# A Nanobody Against a Type II Secretion Protein E Domain

A phenylalanine on one of the target's helices offers its broad, nonpolar ring to an approaching binder. The target is a bacterial type II secretion system protein E domain-containing protein from Lysinibacillus, possibly a single domain of it, and the binder is a 123-residue nanobody. Every structure and binding outcome described here is computed rather than measured.

Target sequence: MQNFETVVEKKCEQLLLKAYHFGASDLLLVPESVRYRIYFRKYDKLLQAGELPNELAERMISFYKFLAALDISERRKPQSGSFQKAMEQDQYAFRVSTLPSVFFKESLIIL

Starting nanobody: QVQLVESGGGLVQAGGSLRLSCTASGRENESFHDAWFRQAPGKERDRVSAIPHHGIAIWYHDSVKGRFTISRDNAKNTVYLQMNSLKPEDTAVYYCAALIMFWDAKHDWYYYWGQGTQVTVSS

Predicted structure:
């Protein structure tokens, strides 16, 4: 199964798992001109953890906003919400925050 | 085009139960993320529950946790909201919604909405 929505959903889950296993306190998706940067925060340090093409990153952000009950179309105001997901044997709460950026792009922070 | 039709609303006494159904037509086997919203008079439409296509994180508003259960039957193209232990505060028009994310950059995402079904909970 290779439709685009399935790819986005799986990548979102994989990214959460990577941040969780890294022991990150925060996962950040931050827009740049030609890509998004992925950061993990650990012990008050931001560590670059990868990058994503703009199209994929924007779809992933929309999906995280859907999970957290945020307004997907609203890109000009900060938003905050949460969702729970089973991580291994436990339920884990994730807080999702969005911050507006230039050209209707957003930074996303997951705690 | 995709159409969503809700059913199962009605009048019920506090403490009672209702099951809402939302049947989709117009696009078979599409990958939709489904949700229920409600709107009480004079209030904004709020999300009650959501179930992603692959079910990775079912969501409930805090006000309904433990009382409402969302589920999906893919064979019938139907999403359900089982509402137990109903309270007068649950009185609202309930809408089902289906989110589709388009696969090209020009088309981002879109919610399809049903017409709504009234749920009234008397004390």
């Amino acid at each position: 199964m290779q439709n685009f929505e399935t790819v986005v959903e799986k990548k979102c889950e994989q990214l959460l798992l990577k941040a969780y296993h890294f022991g990150a306190s925060d996962l950040l998706l931050v827009p740049e001109s030609v890509r998004y940067r992925i950061y993990f925060r650990k012990y008050d340090k931001l560590l670059q953890a990868g990058e994503l093409p703009n199209e994929l990153a924007e779809r992933m952000i929309s999906f995280y906003k859907f999970l957290a009950a945020l307004d997907i179309s609203e890109r000009r105001k900060p938003q905050s919400g949460s969702f729970q997901k089973a991580m291994e044997q436990d339920q884990y709460a994730f807080r999702v925050s969005t911050l507006p950026s230039v050209f209707f792009k957003e930074s996303l922070i997951i705690l | 085009q995709v159409q969503l039709v809700e059913s199962g609303g009605g009048l019920v006494q506090a403490g009672g139960s209702l099951r809402l159904s939302c049947t989709a037509s117009g696009r078979e086997n599409e990958s939709f993320h489904d949700a229920w919203f409600r709107q009480a008079p004079g209030k904004e439409r709020d999300r009650v529950s959501a179930i992603p296509h692959h079910g990775i994180a079912i969501w409930y508003h805090d006000s309904v946790k433990g009382r409402f259960t969302i589920s999906r039957d893919n064979a019938k193209n139907t999403v359900y909201l089982q509402m137990n232990s109903l309270k007068p505060e649950d009185t609202a028009v309930y809408y089902c919604a289906a989110l589709i994310m388009f696969w090209d950059a020009k088309h981002d995402w879109y919610y399809y909405w049903g017409q709504g079904t009234q749920v009234t909970v008397s004390s």

Numbering runs sequentially along each chain and follows no antibody scheme. The phenylalanine is the target's Phe66, which with neighboring Phe63 meets all three binding loops, CDR1 to CDR3. Another target helix presents Glu5, Thr6 and Glu9, and a strand runs from Ser82 to Lys85. Each round mutates the incumbent, the best nanobody so far, and is judged against it.

## The loops facing the target's first helix

Round 1 changes serine 31 to arginine in CDR1, which, per the model, probably lowers affinity. The serine hydrogen-bonds to the target's Asn3, whereas the variant has no reliably placed complex. A long, positive side chain may be hard to accommodate here, though no contacts are available to test that idea.

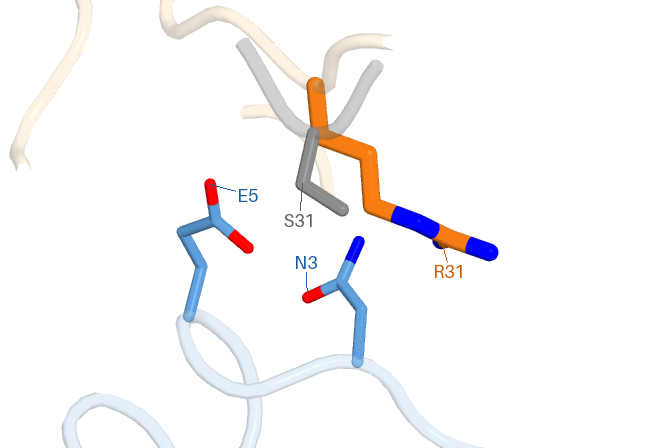
Serine 31 to arginine near target Asn3 and Glu5, with the old side chain gray, the new one orange and target residues blue. Throughout, dashed lines are the polar contacts of just the one model drawn; the text goes by what most predictions agree on, which may be fewer bonds.

Round 2 grafts histidine 53 to isoleucine onto CDR2 and greatly improves the predicted grip. The histidine only grazes target Glu9. Isoleucine rests against target Glu5 and bonds to Glu9 through its backbone, while the binder's Pro52 and His54 gain packing on Glu9 and Lys10, respectively. A nonpolar side chain can lie along a glutamate's hydrocarbon stem, which may help seat the loop. The variant becomes the incumbent.

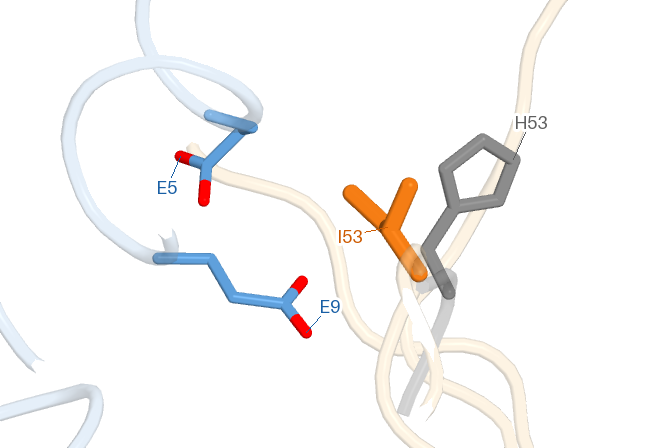
Histidine 53 to isoleucine, with target Glu5 and Glu9.

In round 3, alanine 57 to phenylalanine, also in CDR2, renders the modelled binder far less sticky. Alanine lightly touches target Leu67 and the strand. The ring reaches much further, contacting Glu13, Leu16, Phe63, Leu67, Phe83 and Lys85, among others. However, the binder's Ala50 loses target Phe66 and its Ile56 loses Phe63, suggesting that the bulk displaces the loop.

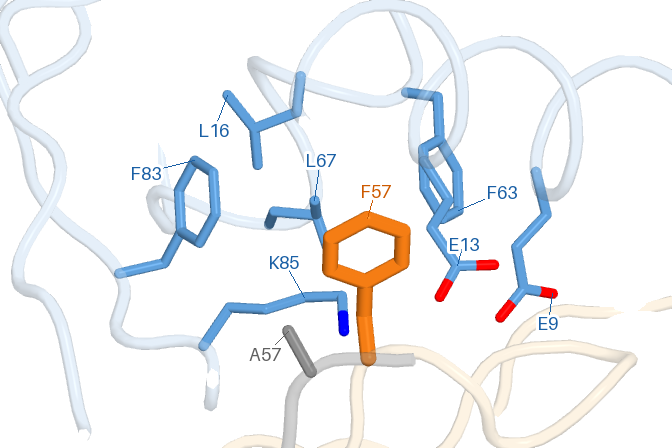
Alanine 57 to phenylalanine among target Glu9, Glu13, Leu16, Phe63, Leu67, Phe83 and Lys85.

## Positions around the aromatic patch and the rim

Round 4 combines aspartate 34 to methionine in CDR1, isoleucine 58 to threonine in CDR2 and methionine 101 to leucine in CDR3. The predicted hold is stronger. Before and after, positions 34 and 58 just brush target Phe66 and Gln84, respectively, while position 101 eases away from Arg59. Elsewhere, binder Pro52 gains target Leu67 and the backbone of binder Ile56 bonds to Lys85, though hydrogen bonds to Glu5 and Thr6 disappear. No single mutation can take the credit, and all three are carried forward.

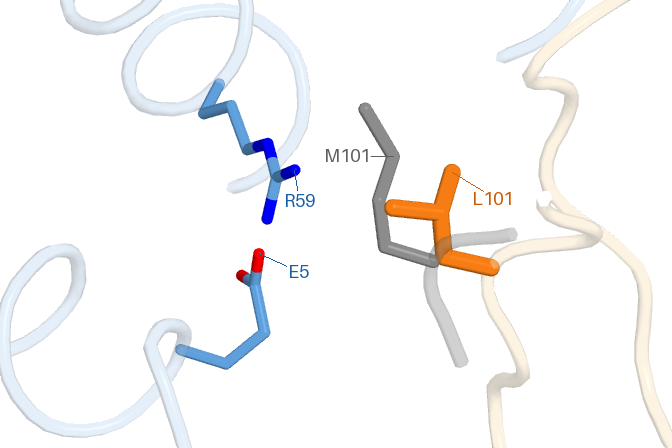
Methionine 101 to leucine, with target Glu5 and Arg59.

Round 5 changes serine 31 to aspartate, and the modelled variant seems no different as a binder. Serine now only skims target Gln2 and Asn3, and aspartate adds a backbone hydrogen bond to Asn3. This rim position apparently accepts either small polar residue, and the incumbent stays.

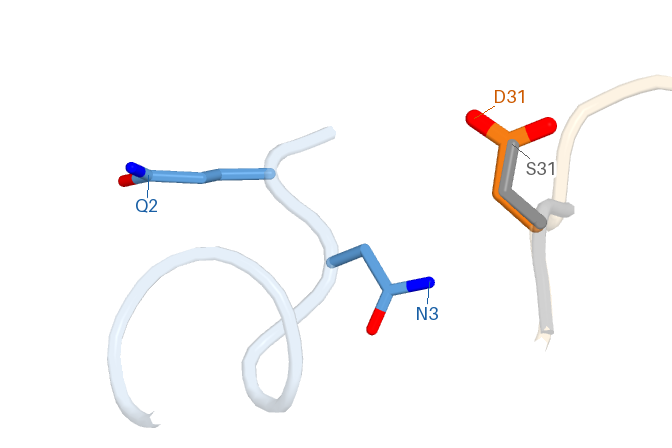
Serine 31 to aspartate beside target Gln2 and Asn3.

Should the binder carry round 6's histidine 33 to isoleucine in CDR1, with leucine 99 to isoleucine and isoleucine 100 to leucine in CDR3, its affinity is expected to fall sharply. In the incumbent, His33 lies against target Glu9, Phe63 and Phe66, Leu99 against Phe66 and Ile72, and Ile100 makes no consistent contact. The variant's placement is uncertain, so the contacts cannot identify a cause.

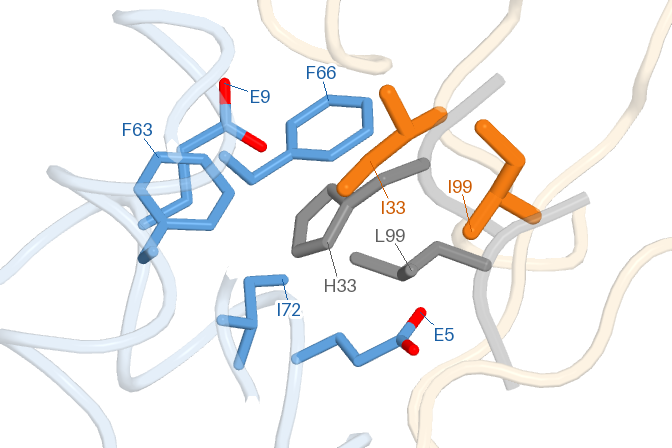
Histidine 33 to isoleucine and leucine 99 to isoleucine, with target Glu5, Glu9, Phe63, Phe66 and Ile72.

Round 7 changes isoleucine 56 to serine in CDR2, which the model suggests lowers affinity. Serine keeps the backbone bonds to target Glu9 and Lys85 and adds a side-chain bond to Glu9, but gives up isoleucine's packing on Glu13 and Phe63. The new polar contact seems poor compensation for the lost nonpolar cover.

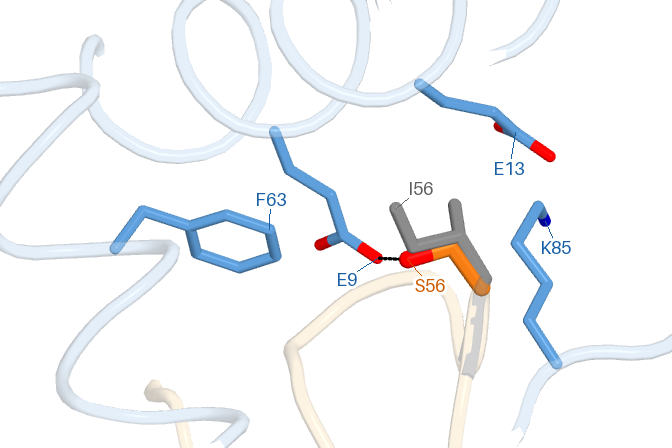
Isoleucine 56 to serine, with target Glu9, Glu13, Phe63 and Lys85.

Round 8 applies leucine 99 to isoleucine alone and improves the computed grip. The residue keeps target Phe66 but releases Ile72. Meanwhile, binder His33 and the backbone of Leu101 hydrogen-bond to target Glu5, and binder Ile53 gains Thr6. Branching closer to the backbone may settle the loops against that helix. This becomes the incumbent, and it shows that the mutation is not enough to explain round 6.

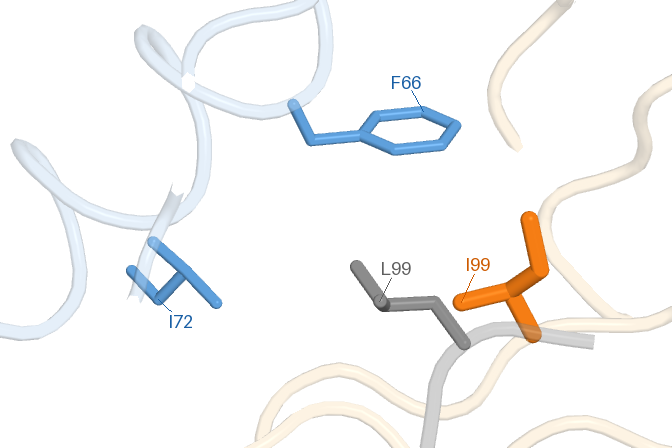
Leucine 99 to isoleucine, with target Phe66 and Ile72.

In round 9, alanine 57 to tyrosine, together with leucine 101 to tyrosine and phenylalanine 102 to aspartate in CDR3, makes the binder far less sticky in the prediction. Ala57 now nestles against target Leu67, Phe83 and Lys85, Leu101 against Phe63 and Phe66, and Phe102 against Phe4, Glu5, Val8 and Arg59. The variant has no dependable docked structure. Crowding by either tyrosine, or a charge replacing a well-packed ring, could be responsible.

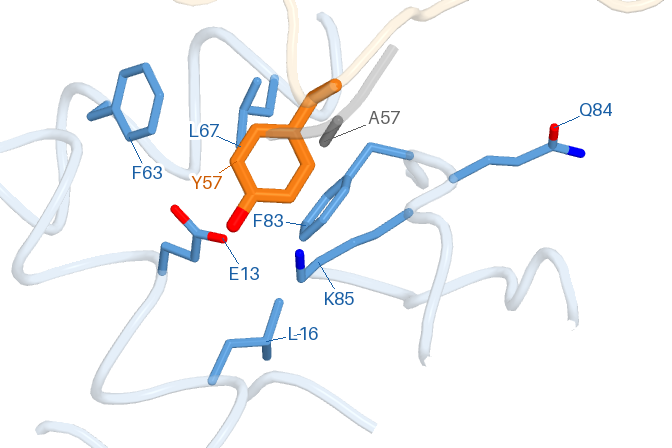
Alanine 57 to tyrosine, with target Glu13, Leu16, Phe63, Leu67, Phe83, Gln84 and Lys85.

## CDR2 between the helices and the strand

With proline 52 to leucine in round 10, the predicted hold is much weaker. Proline fits against target Glu9, Phe63 and Leu67, but the leucine variant cannot be placed with confidence. Both residues are nonpolar, so proline's compact ring and constrained backbone may be what matters.

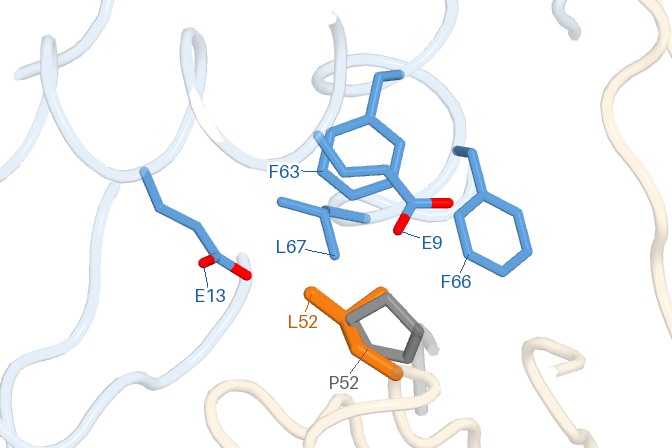
Proline 52 to leucine, with target Glu9, Glu13, Phe63, Phe66 and Leu67.

Round 11's variant, tryptophan 59 to proline at the end of CDR2, appears to be a weaker binder in the model. Tryptophan covers target Leu67, Ala68 and Ala69 and hydrogen-bonds to the backbone of Ser82. Proline touches Leu67 and Phe83 but has no hydrogen to donate. The backbone pairing of binder Thr58 with target Gln84 also vanishes, suggesting a disturbed fit along the strand.

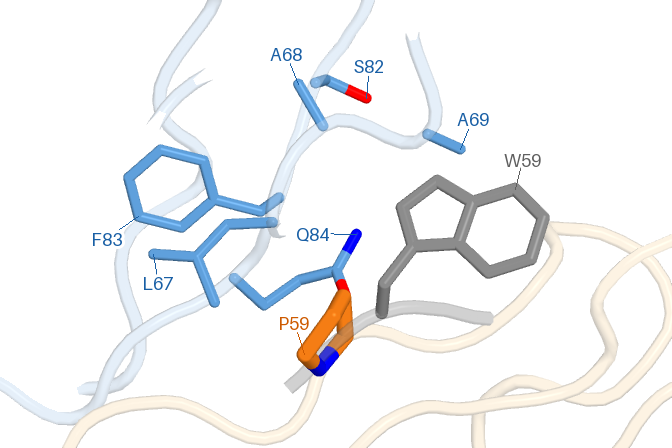
Tryptophan 59 to proline, with target Leu67, Ala68, Ala69, Ser82, Phe83 and Gln84.

If the binder takes round 12's isoleucine 53 to threonine, isoleucine 56 to histidine and alanine 57 to leucine, its predicted affinity drops steeply. Threonine bonds to target Glu9 but lacks the packing on Glu5 and Thr6. Histidine loses the backbone bonds to Glu9 and Lys85, and leucine exchanges Phe83 for Phe63. The effects cannot be separated, although they echo the lost cover of round 7 and added bulk of round 3.

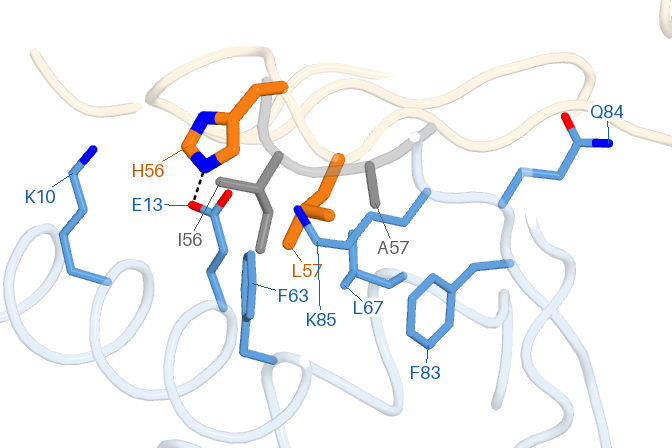
Alanine 57 to leucine and isoleucine 56 to histidine, with target Lys10, Glu13, Phe63, Leu67, Phe83, Gln84 and Lys85.

Round 13 joins histidine 33 to isoleucine, proline 52 to serine and isoleucine 100 to leucine, probably lowering affinity greatly according to the model. Position 33 keeps target Phe63 and Phe66 but loses its bond to Glu5, and position 100 remains marginal. Serine trades proline's packing for a bond to target Glu9, while the backbones of binder Gly55 and Ile56 let go of that glutamate. A loosened CDR2 is plausible, but the other two mutations also appear in round 6 and may contribute.

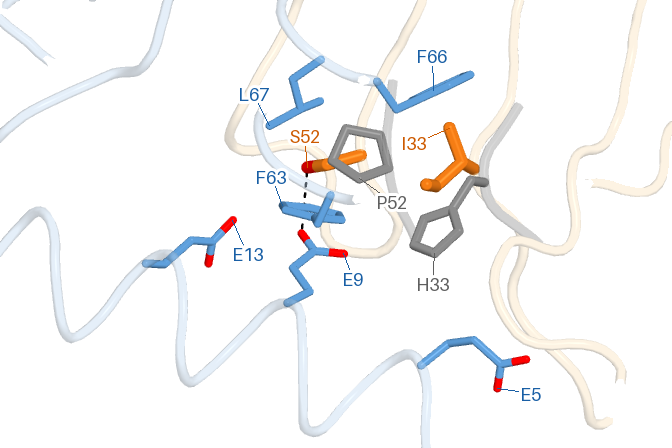
Proline 52 to serine and histidine 33 to isoleucine, with target Glu5, Glu9, Glu13, Phe63, Phe66 and Leu67.

Round 14 introduces glycine 55 to serine, alanine 57 to glutamine and leucine 101 to isoleucine, greatly loosening the predicted grip. No trustworthy complex emerges. Gly55 bonds to target Glu9 through its backbone and may need a conformation that serine resists. Glutamine could crowd the space by target Leu67, or isoleucine alter the fit on Phe63 and Phe66, but none is tested alone.

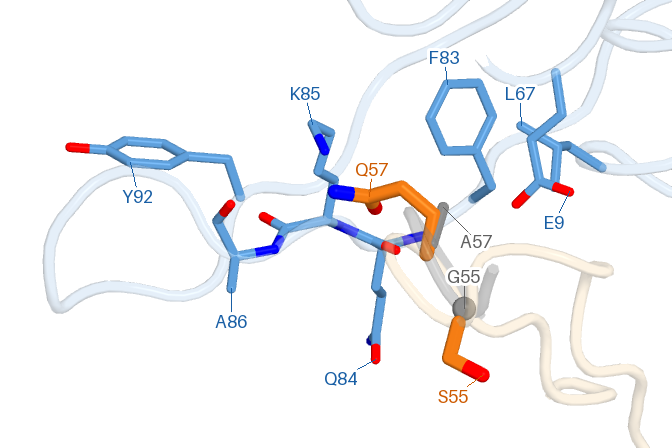
Alanine 57 to glutamine and glycine 55 to serine, laid onto the incumbent's pose, with target Glu9, Leu67, Phe83, Gln84, Lys85, Ala86 and Tyr92.

## The flanks of the site

In round 15, isoleucine 53 to valine leaves the modelled binder less sticky. Valine retains target Thr6 and the backbone bond to Glu9 but no longer reaches Glu5. Isoleucine's extra carbon seems to supply useful packing, consistent with round 2.

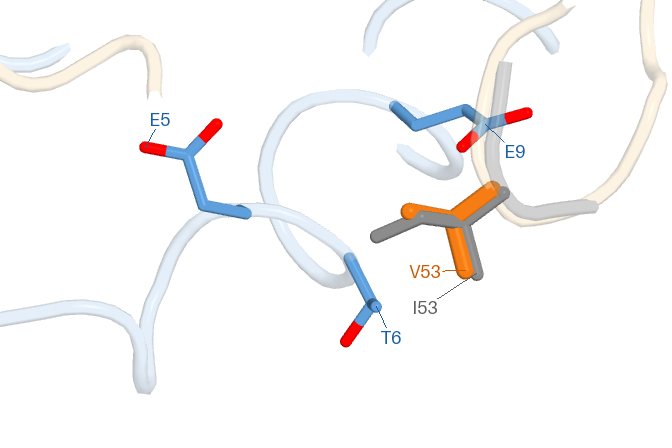
Isoleucine 53 to valine, with target Glu5, Thr6 and Glu9.

With tryptophan 109 to leucine in CDR3, round 16 leaves the predicted hold about the same. Tryptophan bonds to target Ser62 and lies against Lys65, Phe66 and Ile72, whereas leucine keeps only Ile72. The contacts do not explain why this loss costs so little. The incumbent stays.

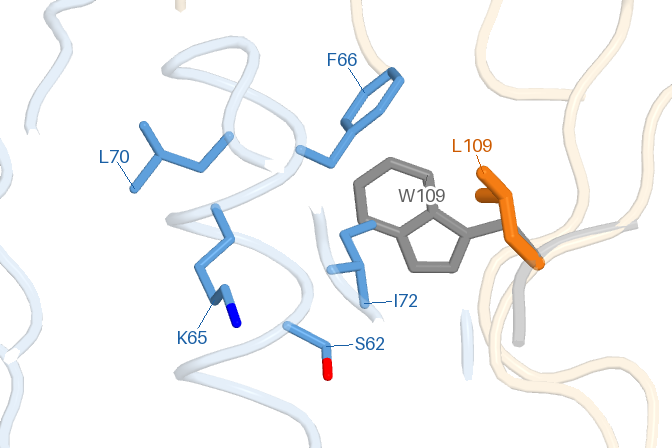
Tryptophan 109 to leucine, with target Ser62, Lys65, Phe66, Leu70 and Ile72.

## What the target asks of a binder

The best design is that of round 8, predicted to bind far better than the start, with a confidently modelled interface. It carries aspartate 34 to methionine, histidine 53 to isoleucine, isoleucine 58 to threonine, leucine 99 to isoleucine and methionine 101 to leucine.

Final nanobody: QVQLVESGGGLVQAGGSLRLSCTASGRENESFHMAWFRQAPGKERDRVSAIPIHGIATWYHDSVKGRFTISRDNAKNTVYLQMNSLKPEDTAVYYCAAIILFWDAKHDWYYYWGQGTQVTVSS

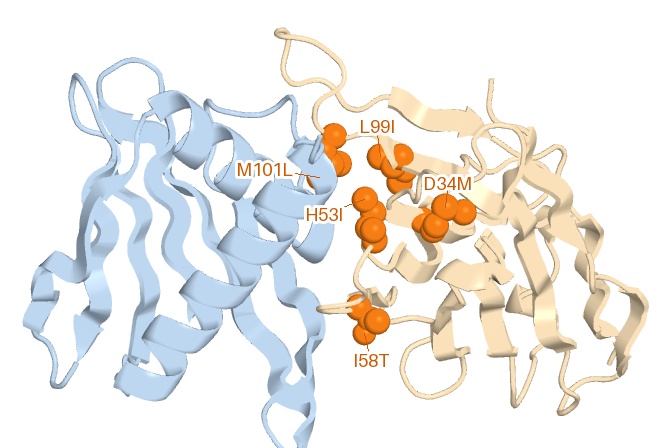
The final complex, with the target pale blue, the binder pale orange and side chains that differ from the start as orange spheres.

The predictions favor a CDR2 whose backbone, from positions 53 to 56, hydrogen-bonds to target Glu9. Its side chains should include a compact proline at 52, isoleucines at 53 and 56 for nonpolar packing, a small alanine at 57, and tryptophan at 59 to span the target's Leu67 region and strand.

Over target Phe66, the model prefers isoleucine to leucine at binder position 99. Binder His33, Leu101 and Phe102 cover the target's aromatic residues and bond to Glu5, though they are never varied singly. Position 109 tolerates leucine, and position 31 aspartate.

The predictions argue against bulk at 57, arginine at 31, replacing Pro52, proline at 59, and trading packing at 53 or 56 for a shorter or polar side chain. Added contacts appear worthwhile only when the loops stay seated.